Designing an antibody against a GIY-YIG nuclease family protein

A tryptophan on one of the target's helices is the landmark of this site, with charged residues nearby and leucines on the neighbouring strands. The target is a GIY-YIG nuclease family protein from Alkalimarinus, possibly just one domain of it, and the binder is an antibody Fv. Every structure and binding outcome here is a computed prediction, and none comes from an assay.

Target sequence: MSESSSSSWWVYLILTESELIYTGIAKDTERRFQEHLATYEGRGTKGAKFFRGHKPLNIIYQEAAQNRSEATRRELMIKKLPRDKKWALANMAEPDSTDVITKAQ

Starting design: VH: EVQLVESGGGLVQPGGSLRLSCAASGFTISDYFMHWVRKAPGKGLEWVARILASSDYTRYADSVKGRFTISADTSKNTAYLQMNSLRAEDTAVYYCSRSKISSGPYLEYWGQGTLVTVSS VL: DIQMTQSPSSLSASVGDRVTITCRASQDIESLLAWYQEKPGKAPKLLIYSADTLQSGVPSRFSGSRSGTDFTLTISSLQPEDFATYYCQQGYGTPFTFGQGTKVEIK

Modelled complex:
């Protein structure tokens, strides 16, 4: 029996409409994505301010961290990467069909 | 065995319209960006348009904005290019391709193309 | 729009030759560049993405490199099946522009 990842912290990447890649952390990346999308659409204020001007399209990558402190350290490292390296990270994470699918509206 | 099959090309007069189809098999288009790229006689490749197939988010080359519309029907696993107000310079072989959402816009599979000829 | 200037426009080479094709971007595009091979009567084929990463199934004689905004495709030992036209393409932003192409012909 593996432990549930629902209690883990995640570091994630979101591709935007404008070809930017946003880095964040959350316990529930799908809920966090919906908060960001709602912020872009003017339906809420819980998402990051970045998404007031940038439409989130997809979570393109996520990785588990053991706790928030480790997630924060990893987030800071990933944020400093150029966009091509953020994409390379996402592409290396497995050519499986889908990890997360955005719900663009 | 990813396959992309373009259809709908043909001869059309200037000012006319044509709709291209790109039928996909071996994958689900809703997980990808779908693209159109064209090659005019004696010229190189020109990227035309893309769509995030799970939504209606689109981008176009300036040369076709306002005249061409890319769309997708995920229930038919098919992308489309509606071409209106066609001009002689739109004469080309039109290719359909895909790129992964989780990587850059690298066109990893291409169909064999469909010829569009715009002539009087 | 980001312009991609490819050189040479054509070259003649013999089987076994080392072939080098260059592509220059009109602005910084990071390593967001792909190389494609096009043979007559066939669709283009992705060879290299992210400037230097070989696509699955592509022979190791193909390689790519980047120096600033200059990108290079190298074929270390040209084979008969490599006579084709090669295109670079930037993936930094729409429109995703291509170079003009380089035709590699048999000498």
């Amino acid at each position: 029996m593996s432990e549930s990842s629902s209690s883990s912290w995640w570091v994630y990447l979101i591709l935007t409409e404008s070809e930017l890649i946003y880095t964040g952390i959350a316990k529930d990346t799908e809920r966090r994505f919906q908060e960001h999308l709602a912020t872009y659409e003017g339906r809420g204020t819980k998402g990051a301010k970045f998404f007031r001007g940038h439409k989130p399209l997809n979570i393109i990558y996520q990785e588990a961290a053991q706790n928030r402190s480790e997630a924060t350290r990893r987030e800071l490292m990933i944020k400093k990467l150029p966009r091509d390296k953020k994409w390379a990270l996402a592409n290396m994470a497995e050519p499986d069909s889908t990890d997360v699918i955005t719900k663009a509206q | 065995e990813v396959q992309l099959v373009e259809s709908g090309g043909g001869l059309v007069q200037p000012g006319g319209s044509l709709r291209l189809s790109c039928a996909a098999s071996g994958f689900t288009i809703s997980d990808y960006f779908m693209h159109w790229v064209r090659k005019a006689p004696g010229k190189g490749l020109e990227w035309v348009a893309r769509i995030l197939a799970s939504s209606d988010y689109t981008r176009y080359a300036d040369s076709v904005k306002g005249r061409f519309t890319i769309s997708a029907d995920t229930s038919k696993n098919t992308a489309y290019l509606q071409m209106n107000s066609l001009r002689a310079e739109d004469t080309a072989v039109y290719y359909c391709s895909r790129s992964k959402i989780s990587s850059g816009p690298y066109l990893e599979y291409w169909g064999q193309g469909t010829l569009v000829t715009v002539s009087s | 729009d980001i312009q991609m200037t490819q050189s040479p426009s054509s070259l003649s080479a013999s089987v076994g030759d080392r072939v080098t094709i260059t592509c220059r971007a009109s602005q910084d595009i990071e390593s967001l560049l792909a190389w494609y091979q096009e043979k007559p009567g066939k669709a283009p084929k992705l060879l290299i993405y992210s400037a230097d990463t070989l696509q699955s199934g592509v022979p190791s004689r193909f390689s790519g490199s980047r120096s600033g905004t200059d990108f290079t495709l190298t074929i270390s030992s040209l084979q008969p099946e490599d006579f084709a036209t090669y295109y670079c393409q930037q993936g930094y932003g729409t429109p995703f522009t291509f170079g003009q192409g380089t035709k590699v012909e048999i000498k």

Numbering runs sequentially along each chain rather than following an antibody scheme. Binder residues are labelled heavy or light. Each round changes the current lead, initially the starting design, and is compared with it.

1. Q: What happens with heavy S102→H in CDR-H3 and light F96→I in CDR-L3? A: The pair is a predicted loss. In the current lead, heavy S102 makes a backbone-to-backbone hydrogen bond with target N91, while light F96 only grazes target E19. Histidine may be too bulky for that stretch of loop, but the variant cannot be placed reliably, and neither change can be blamed alone.

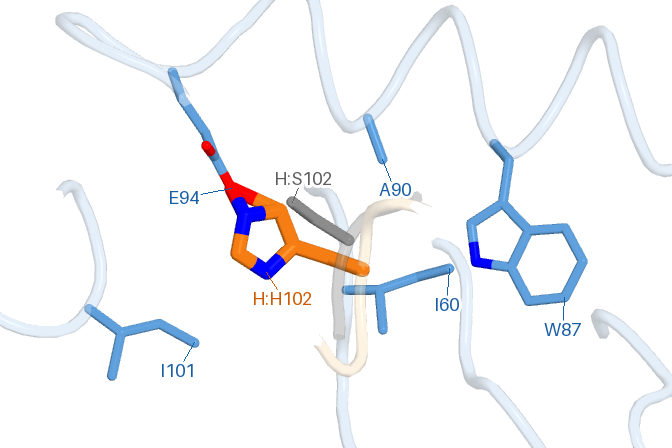
Heavy S102→H near target I60, W87, A90 and E94, with the old side chain gray, the new one orange and target residues blue. Here and below, any dashes link polar atoms that lie close in one sampled model; the discussion ignores those that don't recur across predictions.

2. Q: How does heavy F33→L in CDR-H1 fare? A: Computed binding goes down. The phenylalanine rests against target L15, and without it the complex has no dependable arrangement. Leucine is also hydrophobic, but it probably lacks the reach and broad face that the ring offers this strand.

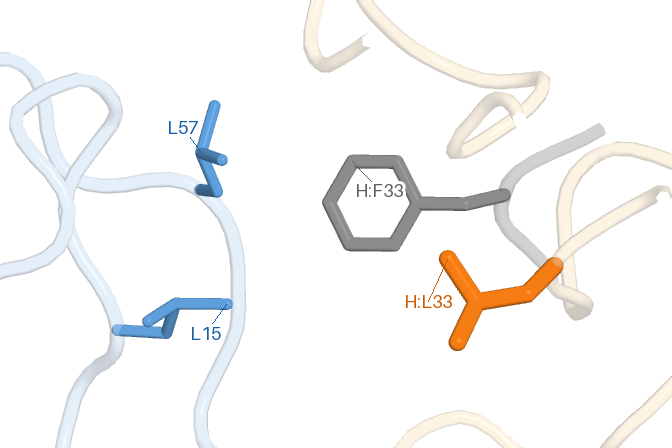
Heavy F33→L beside target L15 and L57.

3. Q: What comes of heavy I101→F in CDR-H3 together with light G91→W in CDR-L3? A: The variant is inferior by the score. Heavy I101 lies against target N58, and light G91 just brushes target W87. Two new rings could crowd the centre of the interface, though the variant's position is too uncertain to show this, and either change might be responsible.

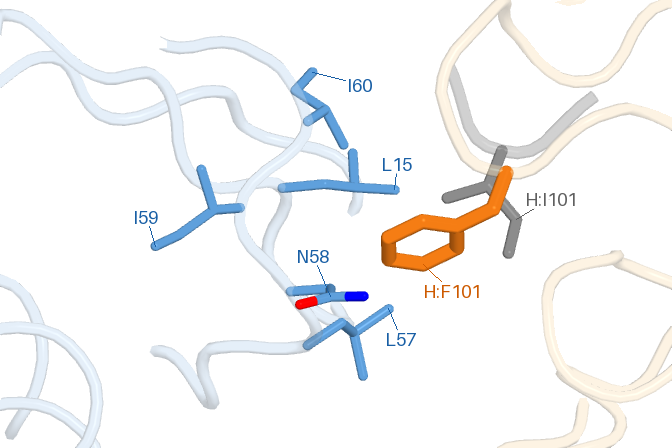
Heavy I101→F near target L15, L57, N58, I59 and I60.

4. Q: What does light L32→R do in CDR-L1? A: It brings a predicted loss. The leucine nestles against target D84 and W87. Arginine could in principle pair with the aspartate, yet no trustworthy binding geometry emerges. A compact nonpolar side chain seems to suit the tryptophan better than a long, charged one.

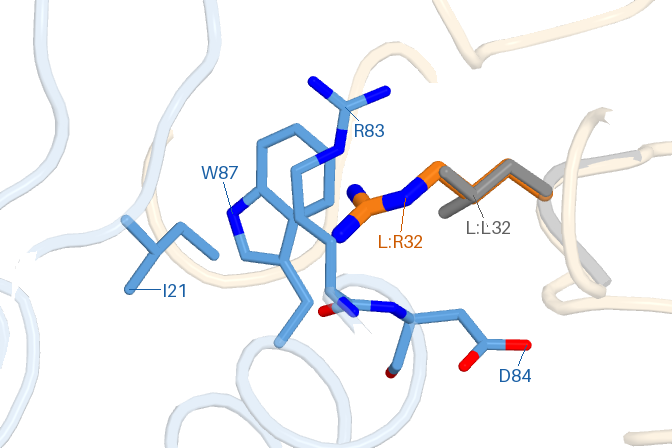
Light L32→R, laid onto the earlier pose, near target R83, D84 and W87.

5. Q: Where do heavy S55→A in CDR-H2 and heavy E108→L in CDR-H3 take the design? A: Computed binding goes up, and this variant becomes the current lead. Heavy S55 scarcely meets target A104, whereas the alanine sits against target L57 and hydrogen-bonds through its backbone to target K55. Heavy E108 has no stable contact, whereas the leucine leans on target D96.

The pose shifts as well: heavy R98 gains a salt bridge with target D96, and heavy Y57 a hydrogen bond to target E19. Removing a negative charge near the aspartate plausibly helps, as may a less polar group beside the leucine, but the two changes share the credit.

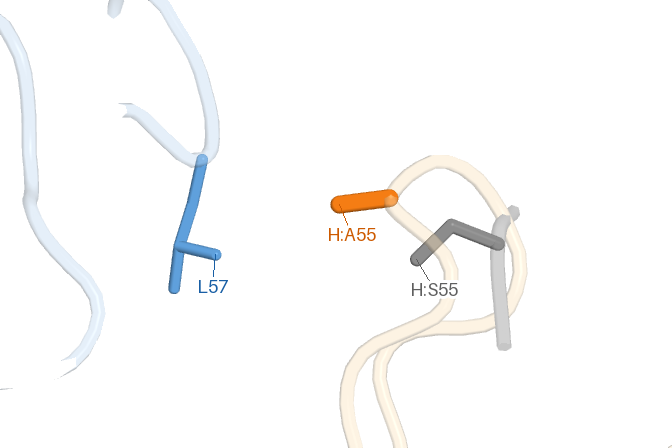
Heavy S55→A beside target L57, with the old binder laid onto the new pose.

6. Q: What is the effect of light L32→M in CDR-L1? A: This design is inferior by the score. Methionine keeps leucine's contacts with target D84 and W87 and also reaches target R83. Elsewhere, light T94 gains a hydrogen bond to target E19, while heavy A55 loses its bond to target K55. With arginine also faring worse here, the position may prefer a short, branched side chain to a long, flexible one.

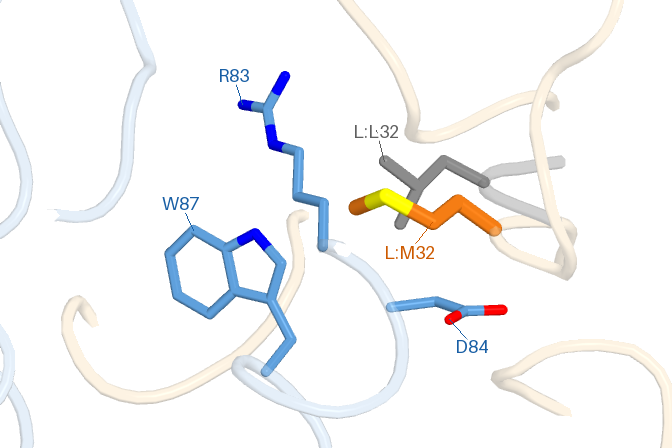
Light L32→M among target R83, D84 and W87.

7. Q: How does light F96→L in CDR-L3 turn out? A: It is a predicted gain and joins the current lead. The phenylalanine is only marginally in touch with target E19, and the leucine makes no lasting target contact. The differences appear in CDR-H3, where heavy I101 now meets target L15 and I60, and heavy K100 meets target E94. Heavy R98, S103 and Y106 give up some packing.

The smaller residue may let that loop settle differently. The similarly sized isoleucine in round 1 came with a second change, so that round is no clean test of the idea.

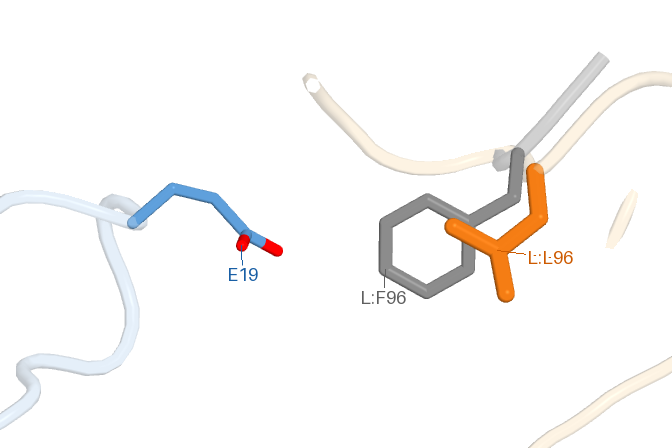
Light F96→L near target E19.

8. Q: What follows from heavy D56→S in CDR-H2? A: Computed binding holds about level, so the current lead stays. Both aspartate and serine only skim target K55. Opposite charges can attract, but this pair apparently contributes little.

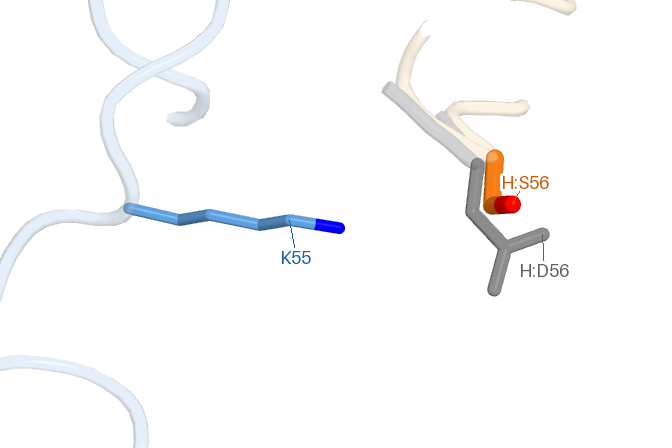
Heavy D56→S near target K55.

9. Q: And heavy L108→F in CDR-H3? A: The two designs are about even by the score, and leucine is kept. Either side chain rests on target D96. Light S31 picks up packing against target D84, while heavy K100 loses its contact with target E94. The position seems to accept either hydrophobic residue, with no reward for extra size.

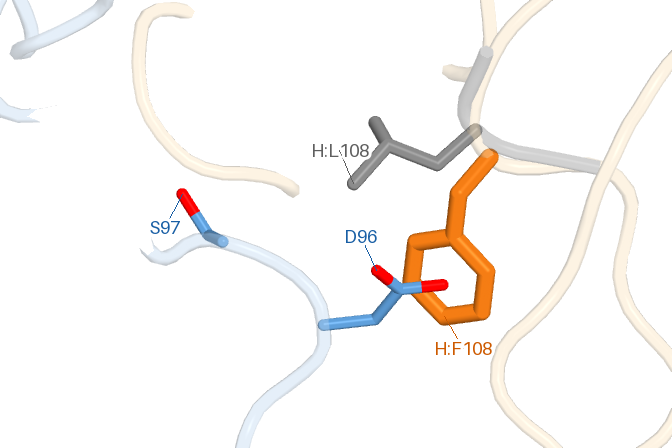
Heavy L108→F beside target D96 and S97.

10. Q: What happens when light E30→R reverses a charge in CDR-L1? A: Computed binding goes down sharply. The glutamate sits near the like charge of target D84, which looks unfavorable, but it also hydrogen-bonds to that residue's backbone. Arginine cannot accept a bond from a backbone NH and might be repelled by target R83. The variant finds no reliable placement, suggesting that the backbone bond matters more than the apparent charge conflict.

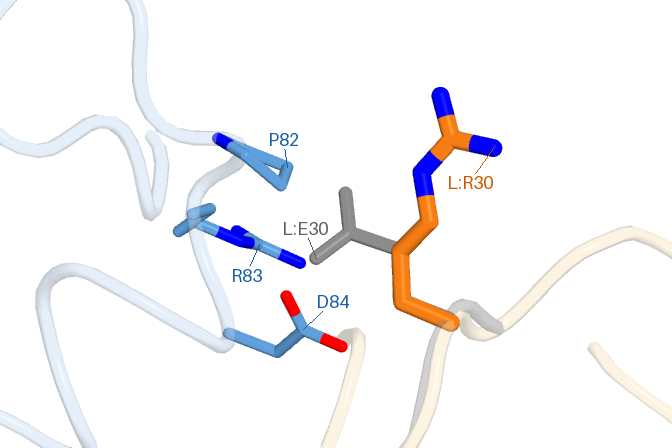
Light E30→R, laid onto the earlier pose, near target P82, R83 and D84.

11. Q: How does CDR-H2 respond to heavy L52→Y and heavy Y57→R? A: The result is a large predicted loss. Both original residues press on target L57, and heavy Y57 also lies against target E17. Arginine might complement nearby glutamates, but the variant's binding mode is unresolved. The changes probably disturb a fitted hydrophobic patch, although their effects cannot be separated.

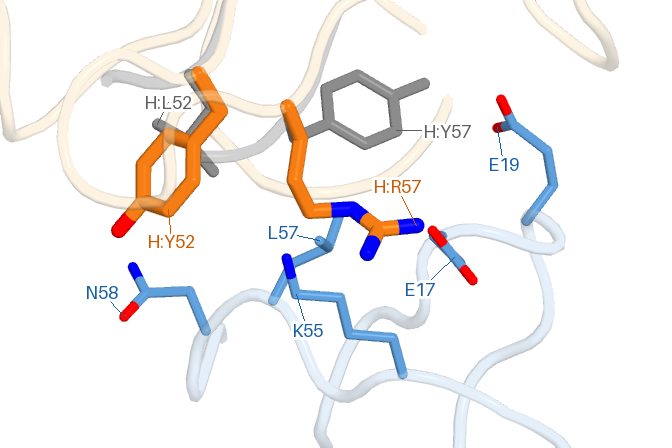
Heavy L52→Y and Y57→R, laid onto the earlier pose, near target E17, E19, K55, L57 and N58.

12. Q: What does light Y92→E in CDR-L3 bring? A: It is far inferior by the score. The tyrosine lies against target R83 and hydrogen-bonds to it through its own backbone. Glutamate offers an opposite charge, yet the complex can no longer be modelled with confidence. The arginine appears to be better served by a broad aromatic surface.

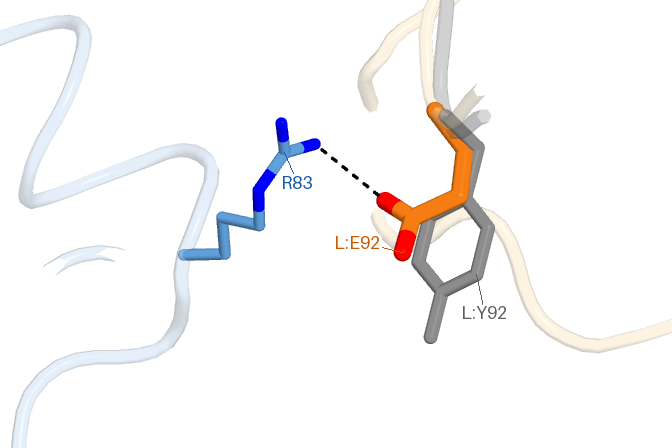
Light Y92→E beside target R83.

13. Q: What if light Y92→E is combined with heavy I101→Q in CDR-H3? A: Computed binding falls far below that of the current lead. In a shifted pose, light E92 keeps the backbone bond and does form a salt bridge with target R83. Heavy Q101 leaves isoleucine's contacts with target L15, N58 and I60, and its backbone bond to target W87, to lie against target W87, A90, N91 and E94.

Heavy S102 and S103 gain hydrogen bonds to target N58, while heavy K100 loses its packing. New polar bonds evidently do not ensure a better design. Since light Y92→E produces a large loss alone, glutamine's own effect remains unclear.

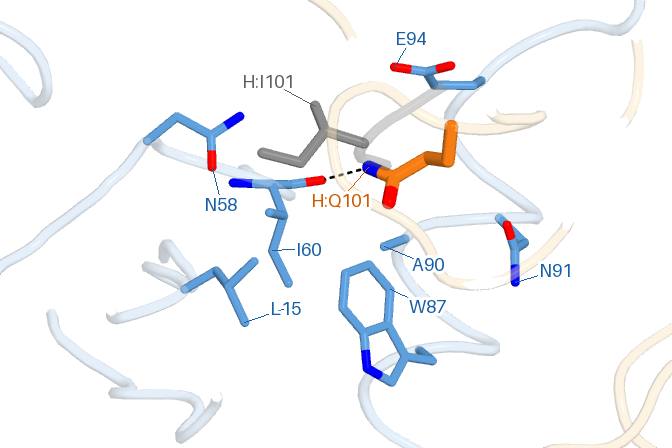
Heavy I101→Q among target L15, N58, I60, W87, A90, N91 and E94.

14. Q: How does heavy I101→T in CDR-H3 compare? A: It is superior by the score and becomes the current lead. Threonine gives up isoleucine's contacts with target L15 and I60, but still sits against target N58 and keeps the backbone bond to target W87. It also adds a hydrogen bond to the asparagine. The likely advantage is that it preserves isoleucine's branching near the backbone while supplying a polar partner.

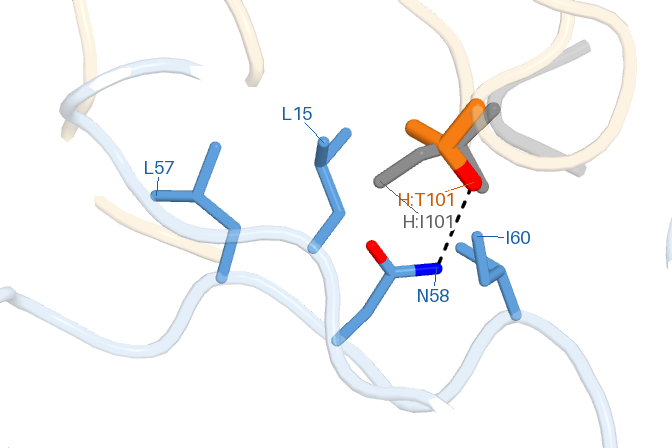
Heavy I101→T near target L15, L57, N58 and I60.

15. Q: What about heavy G104→K in CDR-H3 with light T94→S in CDR-L3? A: Together they give a steep predicted loss. The original residues have only fleeting contact, heavy G104 with target W87 and light T94 with target E19. Lysine may crowd the helix or prevent a turn that glycine allows. That remains a guess, because the variant has no well-defined pose and carries two changes.

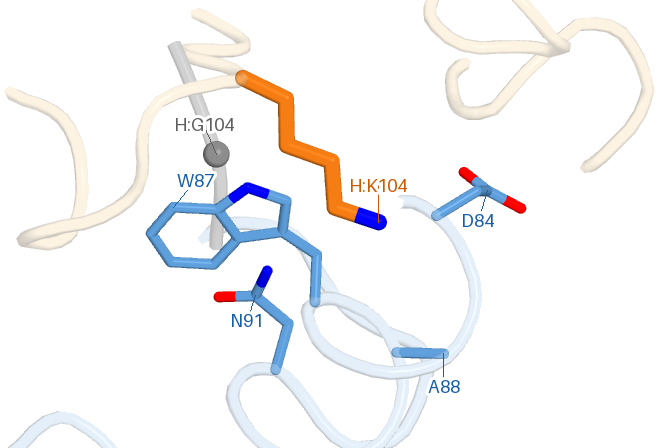
Heavy G104→K near target D84, W87, A88 and N91.

16. Q: What is the result of heavy K100→R in CDR-H3? A: There is essentially no predicted change, and lysine stays. Arginine retains the contact with target D96, adds one with target E94 and hydrogen-bonds to the backbone of target E94 and P95. Either positive residue seems to suit this acidic loop, where extra bonds may only replace bonds to water.

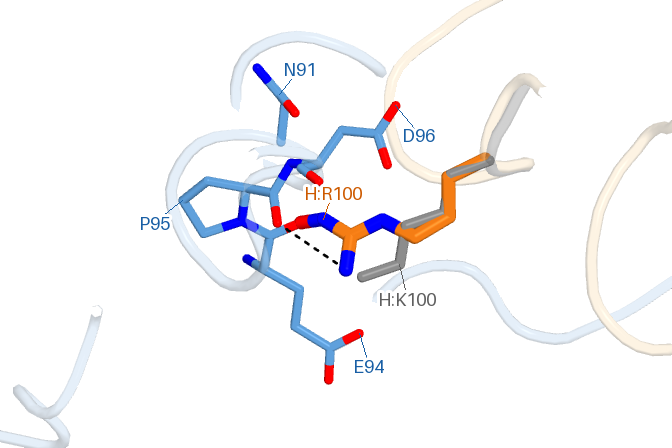
Heavy K100→R near target N91, E94, P95 and D96.

17. Q: What does heavy S99→Y do in CDR-H3? A: Computed binding drops heavily. Neither residue has a consistent contact with the target. Heavy L108 loses its hold on target D96, while heavy S102 gains a hydrogen bond to target E94, and heavy S103 meets target I60 and W87. These contacts do not explain so large a loss, but the bulky ring may distort the loop.

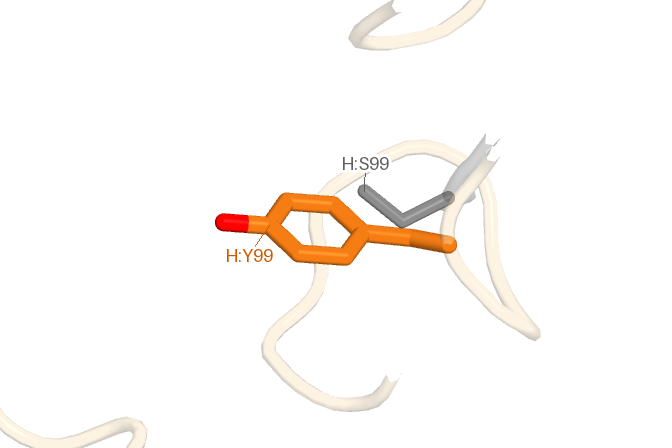
Heavy S99→Y, with no target residue close enough to be drawn.

The best design overall is the one from round 14, carrying heavy S55→A, I101→T and E108→L, plus light F96→L. It is far superior to the start by the score, and its predicted interface is moderately confident.

Final design: VH: EVQLVESGGGLVQPGGSLRLSCAASGFTISDYFMHWVRKAPGKGLEWVARILASADYTRYADSVKGRFTISADTSKNTAYLQMNSLRAEDTAVYYCSRSKTSSGPYLLYWGQGTLVTVSS VL: DIQMTQSPSSLSASVGDRVTITCRASQDIESLLAWYQEKPGKAPKLLIYSADTLQSGVPSRFSGSRSGTDFTLTISSLQPEDFATYYCQQGYGTPLTFGQGTKVEIK

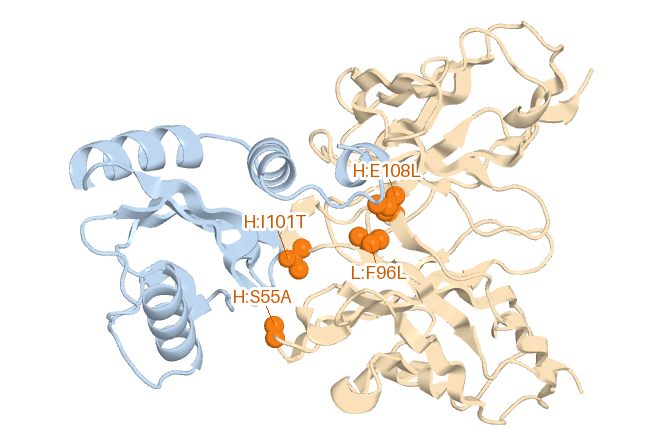
The final complex, with the target pale blue, the binder pale orange and the side chains that differ from the start as orange spheres.

For this target, the predictions favor hydrophobic cover on the strands and a polar partner for the asparagine there. Heavy F33 supplies a ring for target L15, heavy L52, A55 and Y57 surround target L57, and the small heavy T101 hydrogen-bonds to target N58. On the helices, they favor a leucine at light 32 against target W87, a tyrosine at light 92 against target R83, and a glutamate at light 30 bonding to the backbone of target R83 and D84. Heavy P105 also rests on target W87, and heavy S102 and S103 bond to target N91.

Modelled salt bridges join heavy R50, R59 and R98 to target E19, E17 and D96, respectively. Near that aspartate, heavy 100 accepts lysine or arginine, and heavy 108 accepts leucine or phenylalanine. Away from direct contact, leucine is preferred to phenylalanine at light 96.

The predictions argue against lengthening light 32, putting a large ring at heavy 99, or trading the fitted residues at light 30 and 92 for a charge that merely looks complementary. Extra bulk at heavy 101, 102 and 104 also deserves caution, though it appears only in paired changes.